Biochemist: The target is a Fur family transcriptional regulator from Nitrosophilus.

Target sequence: MGEIIELLKEKKLKATPQRLAILNYLNHKTHPTIEEIFEEIRKSFPSISLATIYKNINTLKDVGIVMELNPGGKLKYDININPHFHGVCEKCGNIEDFYDEDVIKACKDKLKKSMNKNIDRLNITLSMVCEKCAKA

Starting binder: GVDYVRVYIYEDGEEVGVIEFPADNFTDEEFDEIFSFLSDVIDQYKPGSQVRFSFEFYDSKGRMLLELDIYVTIQ

Structure prediction before any mutation:
């Protein structure tokens, strides 16, 4: 919870109860759709609208706190709090999280050198064939 | 392989540009040159602005192979 509040403050966003609930749910790494986020959040906020969920997600995406993933069906979402990247299976749409901080740091360092700018956040999504589909 | 790269540029969440590059056999040197060019283009944005580059790498059949989002705060 404190990490999420600090992330919002860093991006000059209010840590509203609704935003905290959304981000905490995303931190379960289930890669939910907007509809799944809505159904989970309305358990605690019964009057919340789908439009409000979408507005919050877009705001968080615009500053890099939330990542949008396109597995070939409905769009899915993740929180960008711990350095990682995603692989999306081109055959089945399965999304896998890869937590390799050295790869992320190396990419940031190369981009910093090439652009002569500090890199705040980096979202990487690869198209791949997952292990299950590779064996099929 | 990568056939072309499309780059969307966002300033504070608003799309402000889109550029397409042919990308046959992308080398580290070509990578550096493109990023240096894009950095020069955004140097006119005011300090404190949040810039996002969204790179979409496509094959010759139009399939996206890689998406890379880079967030930079202008100093």
């Amino acid at each position: 919870m404190g990490e999420i509040i600090e992330l919002l403050k860093e991006k000059k966003l209010k840590a509203t109860p609704q935003r905290l609930a959304i981000l905490n749910y995303l931190n379960h790494k289930t890669h939910p759709t907007i509809e799944e986020i809505f159904e989970e959040i309305r358990k605690s906020f019964p009057s919340i609208s789908l439009a409000t969920i979408y507005k919050n997600i877009n705001t968080l995406k615009d500053v890099g706190i939330v990542m949008e993933l396109n597995p070939g069906g409905k769009l899915k979402y993740d929180i960008n709090i711990n350095p990682h990247f995603h692989g999306v299976c081109e055959k089945c749409g399965n999304i896998e999280d890869f937590y390799d901080e050295d790869v992320i740091k190396a990419c940031k360092d190369k981009l910093k050198k090439s652009m002569n700018k500090n890199i705040d956040r980096l979202n990487i999504t690869l198209s791949m064939v997952c292990e299950k589909c590779a064996k099929a | 392989g990568v056939d072309y790269v499309r780059v969307y540029i966002y300033e504070d969440g608003e799309e402000v540009g889109v550029i397409e590059f042919p990308a046959d056999n992308f080398t580290d040197e070509e990578f550096d040159e493109i990023f240096s060019f894009l950095s020069d283009v955004i140097d006119q944005y005011k300090p404190g602005s949040q810039v996002r580059f969204s790179f979409e790498f496509y094959d010759s059949k139009g399939r996206m192979l890689l998406e890379l989002d880079i967030y930079v705060t202008i100093q």

Structural biologist: All structures and binding effects here are predicted by computation, not measured.

Biochemist: What does I70E do to the binder?

Structural biologist: It is computed to be strongly unfavorable. I70, on the binder's fourth strand, nestles against target L111, I119 and L122. With glutamate, no reliable complex emerges, probably because burying a charge among hydrocarbon side chains is costly.

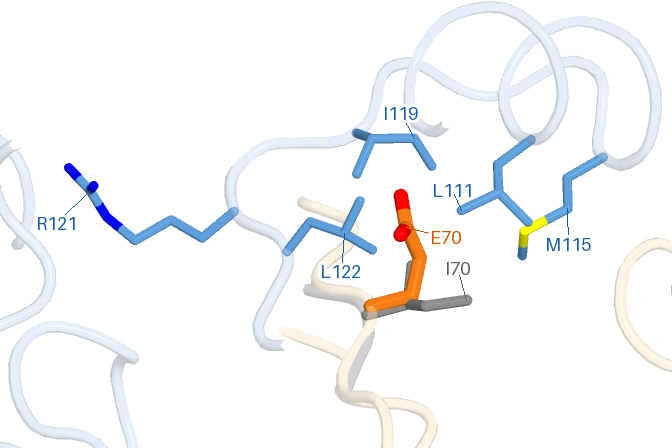
I70E overlaid on the earlier pose, with the old side chain gray, the new one orange, and target residues, including L111, I119 and L122, blue. Here and below, any dashes link polar atoms that lie close in one sampled model; only those that persist from model to model count as bonds in the text.

Biochemist: And D69N, next door?

Structural biologist: That is computed to be neutral. Asparagine loses side-chain contact with target N123 but keeps the hydrogen bond between their backbones, so the charge seems dispensable. The starting design remains the incumbent.

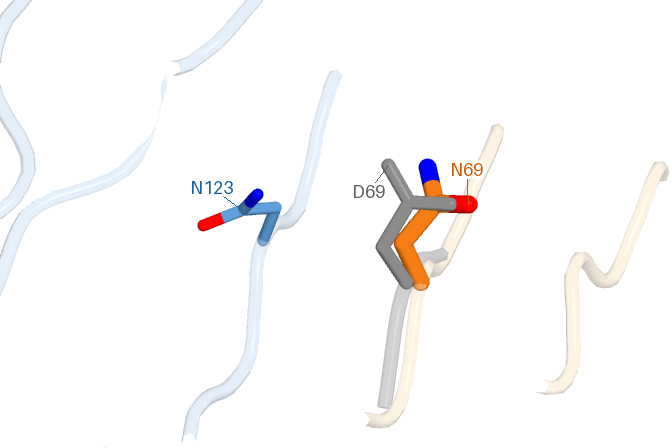
D69N beside target N123.

Biochemist: How does L68Q fare?

Structural biologist: The computed effect is highly unfavorable. Binder L68, on the same strand, rests against target L122 and I124, and the mutant cannot be docked convincingly. This patch likely needs a snug nonpolar partner.

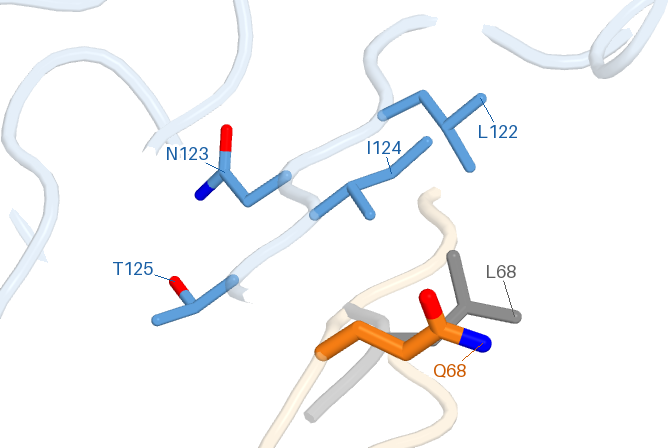
L68Q superimposed on the earlier pose, near target L122 and I124.

Biochemist: What about Q50L, on the third strand?

Structural biologist: It is computed to be favorable, and becomes the incumbent. Glutamine hydrogen-bonds to target D120, whereas leucine leans on target V63. Covering a hydrophobic side chain may be worth more than a polar bond that water can replace.

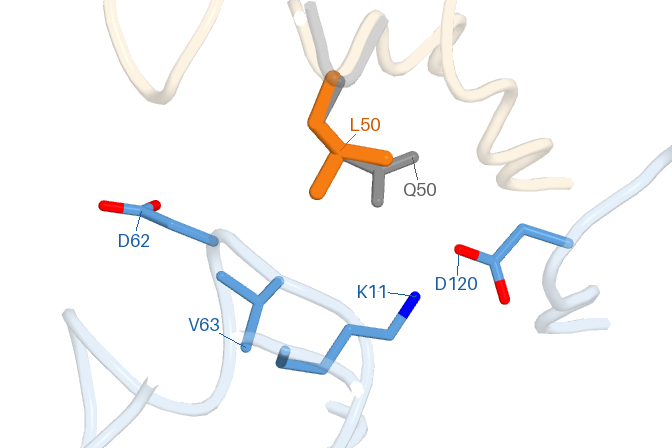
Q50L with target V63 and D120.

Biochemist: Next is D69Q+I74R.

Structural biologist: The pair is computed to make little difference, so the incumbent stays. Glutamine retains the backbone bond and contact with target N123, though it drops the side-chain hydrogen bond that aspartate makes in the incumbent. Neither residue at binder position 74 steadily engages the target.

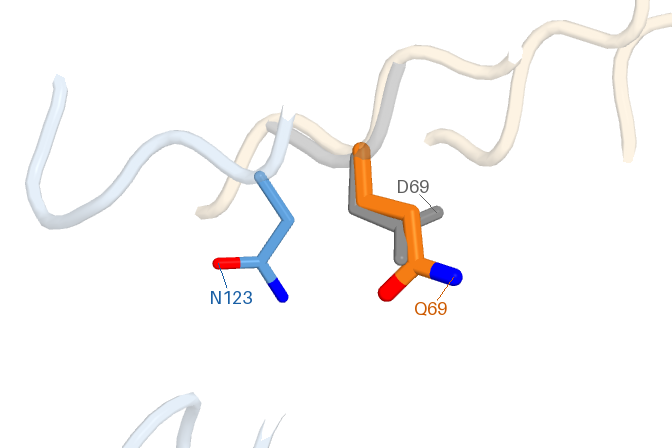
D69Q next to target N123.

Biochemist: And S36A, in the first helix?

Structural biologist: Neutral again, as computed, and not kept. Serine and alanine both just graze target S114, so the binder's hydroxyl apparently contributes little.

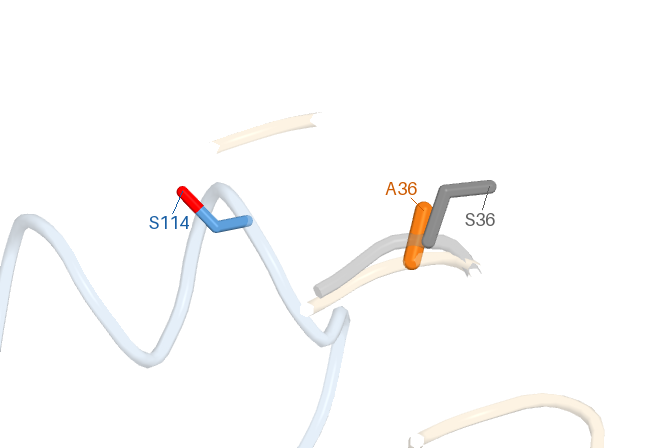
S36A near target S114.

Biochemist: What happens with Y71V?

Structural biologist: This change is computed to be unfavorable. On the fourth strand, the tyrosine contacts target V63, G64 and R121 and hydrogen-bonds to the backbone of K61. Valine preserves backbone pairing with target D120 and R121 and still touches V63, but loses K61 and G64, presumably for lack of reach. Binder I70 also shifts from target L111 to M115.

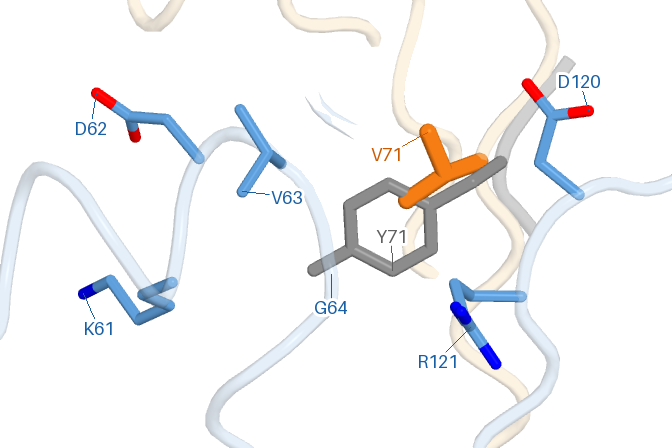
Y71V among target K61, V63, G64, D120 and R121.

Biochemist: Back in the helix, what about S36Q?

Structural biologist: It is computed to be about even with the incumbent, which stands. The longer side chain still only brushes target S114. Elsewhere, binder R52 comes near the similarly charged target K61, without evident net cost.

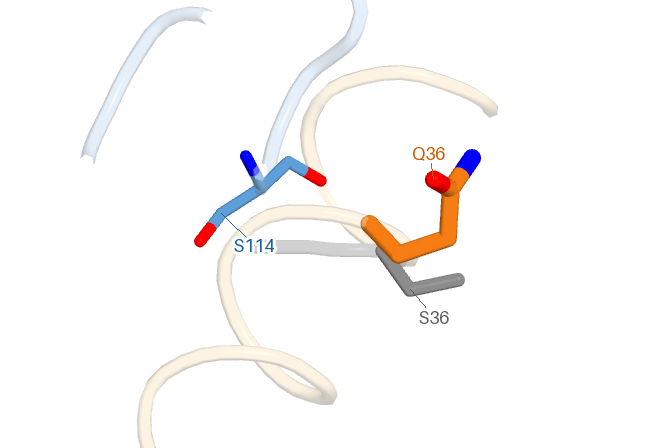
S36Q beside target S114.

Biochemist: How about L68Y?

Structural biologist: It is computed to be severely unfavorable, leaving no dependable binding pose. Tyrosine's ring and hydroxyl may not fit where leucine meets target L122 and I124. Together with the glutamine result, this suggests a need for compact aliphatic chemistry.

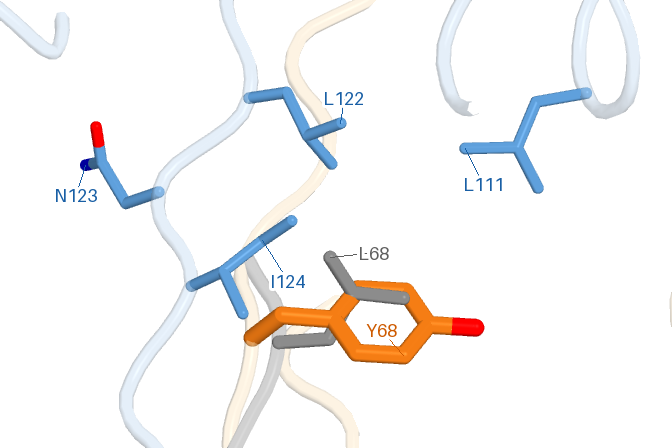
L68Y overlaid on the earlier pose, with target L111, L122 and I124.

Biochemist: What does L66Y+T73H give?

Structural biologist: A result computed to be unfavorable. On the fourth strand, tyrosine lies against target L126 as leucine does, and histidine skims target D120 as threonine does. The contacts don't explain the setback, and neither change can be singled out.

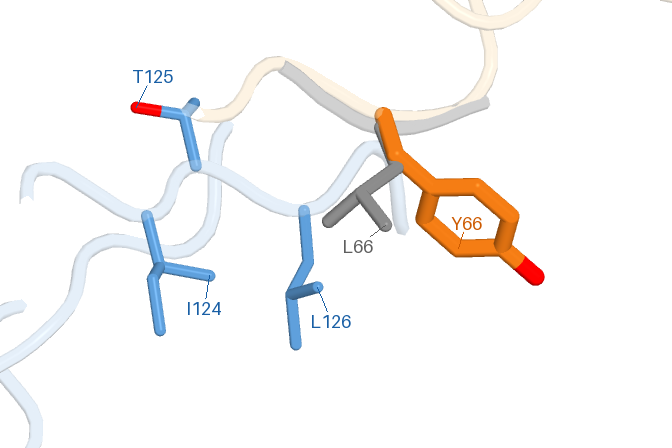
L66Y with target I124, T125 and L126.

Biochemist: And F35L, in the first helix?

Structural biologist: That one is computed to be favorable and takes over as incumbent. Phenylalanine contacts target L111 and M115; leucine holds both and adds S114. The smaller, flexible side chain may fit the target helix better, although binder R52 again approaches target K61.

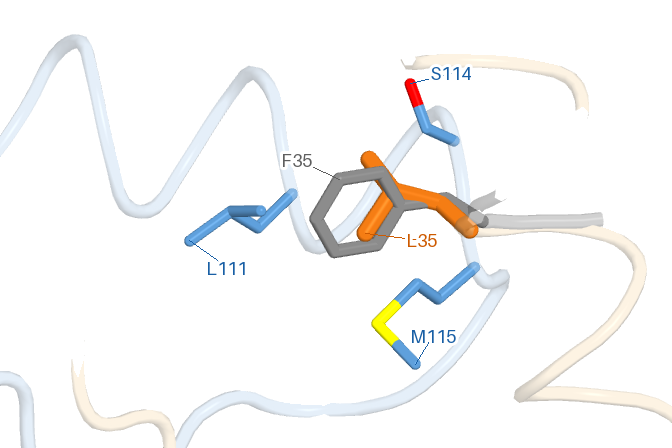
F35L facing target L111, S114 and M115.

Biochemist: What about S39G+V72T?

Structural biologist: Together they are computed to be favorable, giving a new incumbent. In the helix, glycine gives up serine's hydrogen bonds to target K117 and the backbone of M115. On the strand, threonine trades valine's contact with K117 for a hydrogen bond to the target's N118 backbone. Binder S36 gains a backbone bond with target S114, and binder L68 regains target L122, while binder F31 leaves target L111. The helices may sit closer, but the credit belongs to the pair.

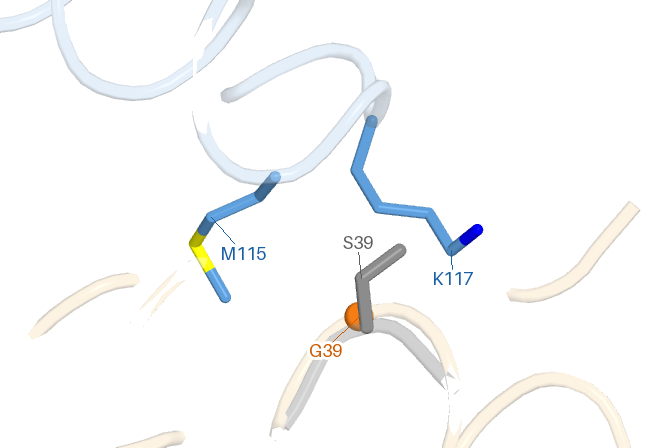
S39G near target M115 and K117.

Biochemist: How does D32T compare?

Structural biologist: It is computed to be neutral and is not adopted. Aspartate, in the binder helix, forms a salt bridge with target K110 and a hydrogen bond with S114. Threonine makes only a hydrogen bond to K110, which apparently suffices.

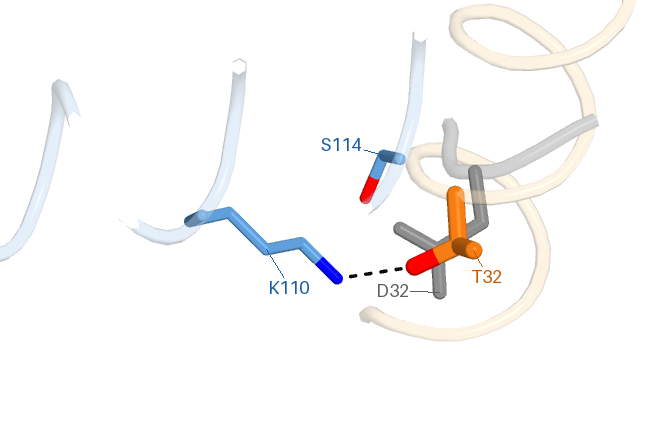
D32T with target K110 and S114.

Biochemist: And Y71T?

Structural biologist: The change is computed to be unfavorable. Threonine keeps the backbone pairing and adds a hydrogen bond to the target's R121 backbone, but loses K61, V63 and G64. Like valine, it seems too short to replace the ring. Binder D69 also loses its side-chain hold on target N123.

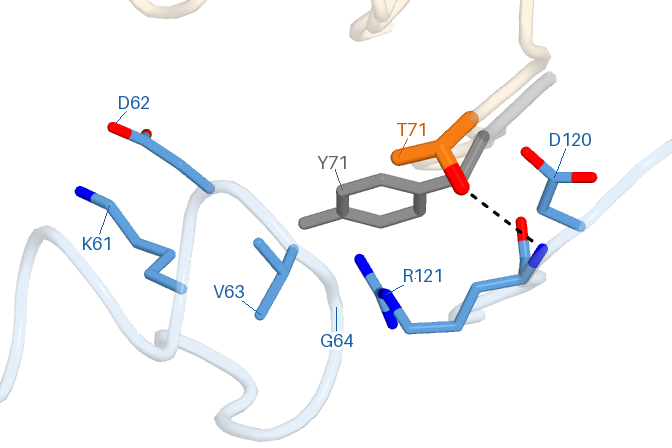
Y71T amid target K61, V63, G64, D120 and R121.

Biochemist: What does E67Y do?

Structural biologist: Overall it is computed to be a draw, so the incumbent remains. This strand position keeps its backbone bond to target T125, and the ring adds contact with target T125 and N70. Binder R52 gains a salt bridge to target E68, and binder M64 meets target N70 and G72. Losses may offset this: binder L50, D69 and Y71 give up interactions with target V63, N123 and K61, respectively.

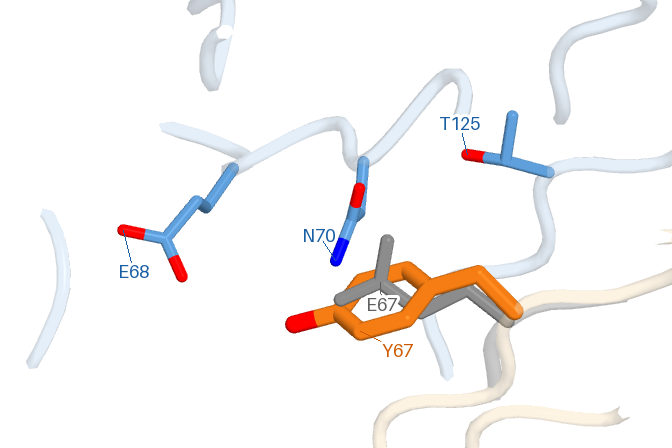
E67Y beside target E68, N70 and T125.

Biochemist: What about I70D?

Structural biologist: It is computed to be strongly unfavorable, with no trustworthy placement of the binder. As with glutamate, a carboxylate seems ill suited to the space isoleucine fills against target L111 and I119.

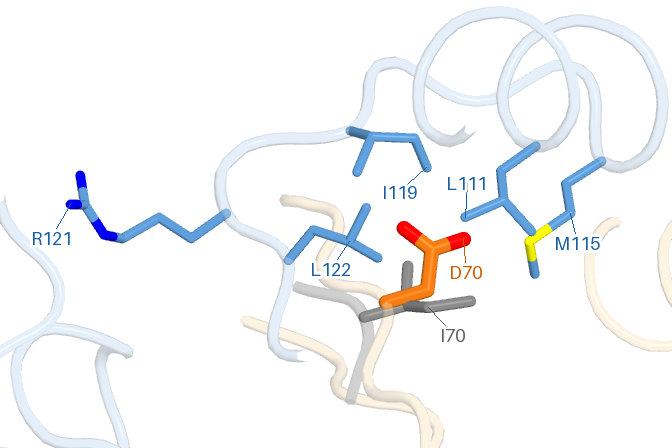
I70D superimposed on the earlier pose, near target L111, I119 and L122.

Biochemist: And G39Y+D69H?

Structural biologist: This mutant is computed to be very unfavorable. Histidine keeps the backbone bond and contact with target N123 but loses the side-chain hydrogen bond. Tyrosine presses on target K117, which binder I42 and D43 no longer engage. Binder S36 loses its bond to target S114, though binder F31 regains target L111. The ring may wedge the helices apart, but neither change is tested alone.

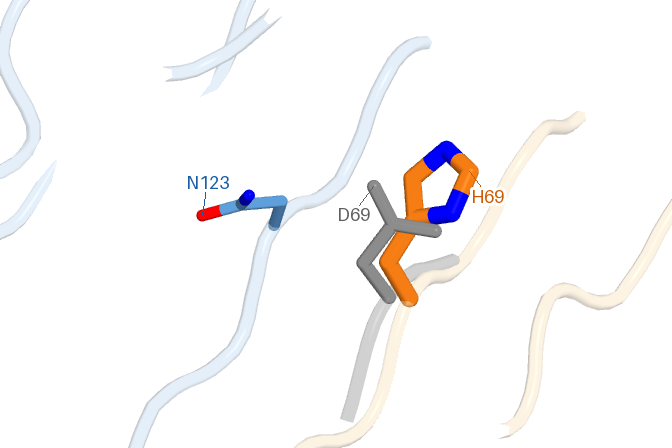
D69H next to target N123.

Biochemist: How does D32Y+R52D turn out?

Structural biologist: The combination is computed to be unfavorable. Tyrosine merely brushes target K110 and S114, forfeiting aspartate's salt bridge and hydrogen bond. On the third strand, the new aspartate loses arginine's faint contact with target K61 and D62. Binder S36, D69 and Y71 also lose hydrogen bonds, while binder T73 gains some to target D120. Either change could be responsible.

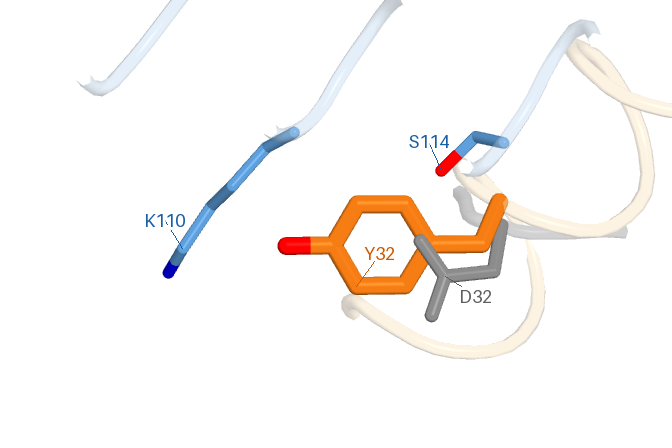
D32Y near target K110 and S114.

Biochemist: Which design is best overall?

Structural biologist: The one carrying F35L+S39G+Q50L+V72T. It is computed to be far more favorable than the start, with a confidently predicted interface.

Final binder: GVDYVRVYIYEDGEEVGVIEFPADNFTDEEFDEILSFLGDVIDQYKPGSLVRFSFEFYDSKGRMLLELDIYTTIQ

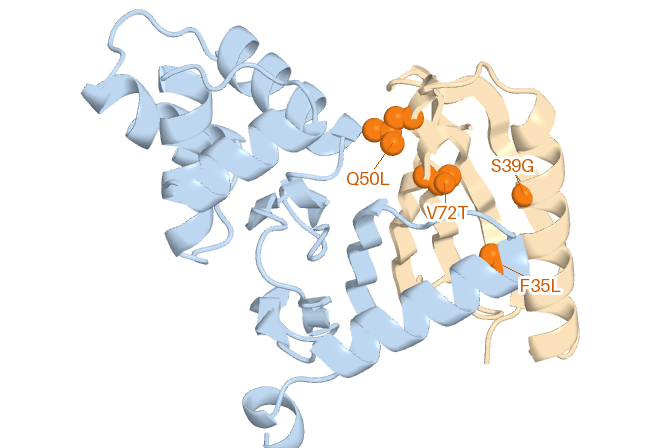
The whole final complex, with the target pale blue, the binder pale orange and side chains that differ from the start as orange spheres.

Biochemist: So what does this target want from a binder?

Structural biologist: The predictions favor a strand paired backbone to backbone with target D120 through S127, plus a helix lying along target K110 through K117. Binder L68 and I70 supply aliphatic side chains for target L111, I119, L122 and I124, while binder Y71 reaches over to target K61, V63 and G64. Leucine is preferred at binder position 35, against target L111, S114 and M115, and at 50, against target V63. Glycine at 39 with threonine at 72 is also favored.

Binder positions 36, 67 and 69 tolerate some variety, and 32 accepts aspartate or threonine facing target K110. The predictions argue against acids at binder position 70, glutamine or tyrosine at 68, short side chains at 71 and, less certainly, bulk at 39.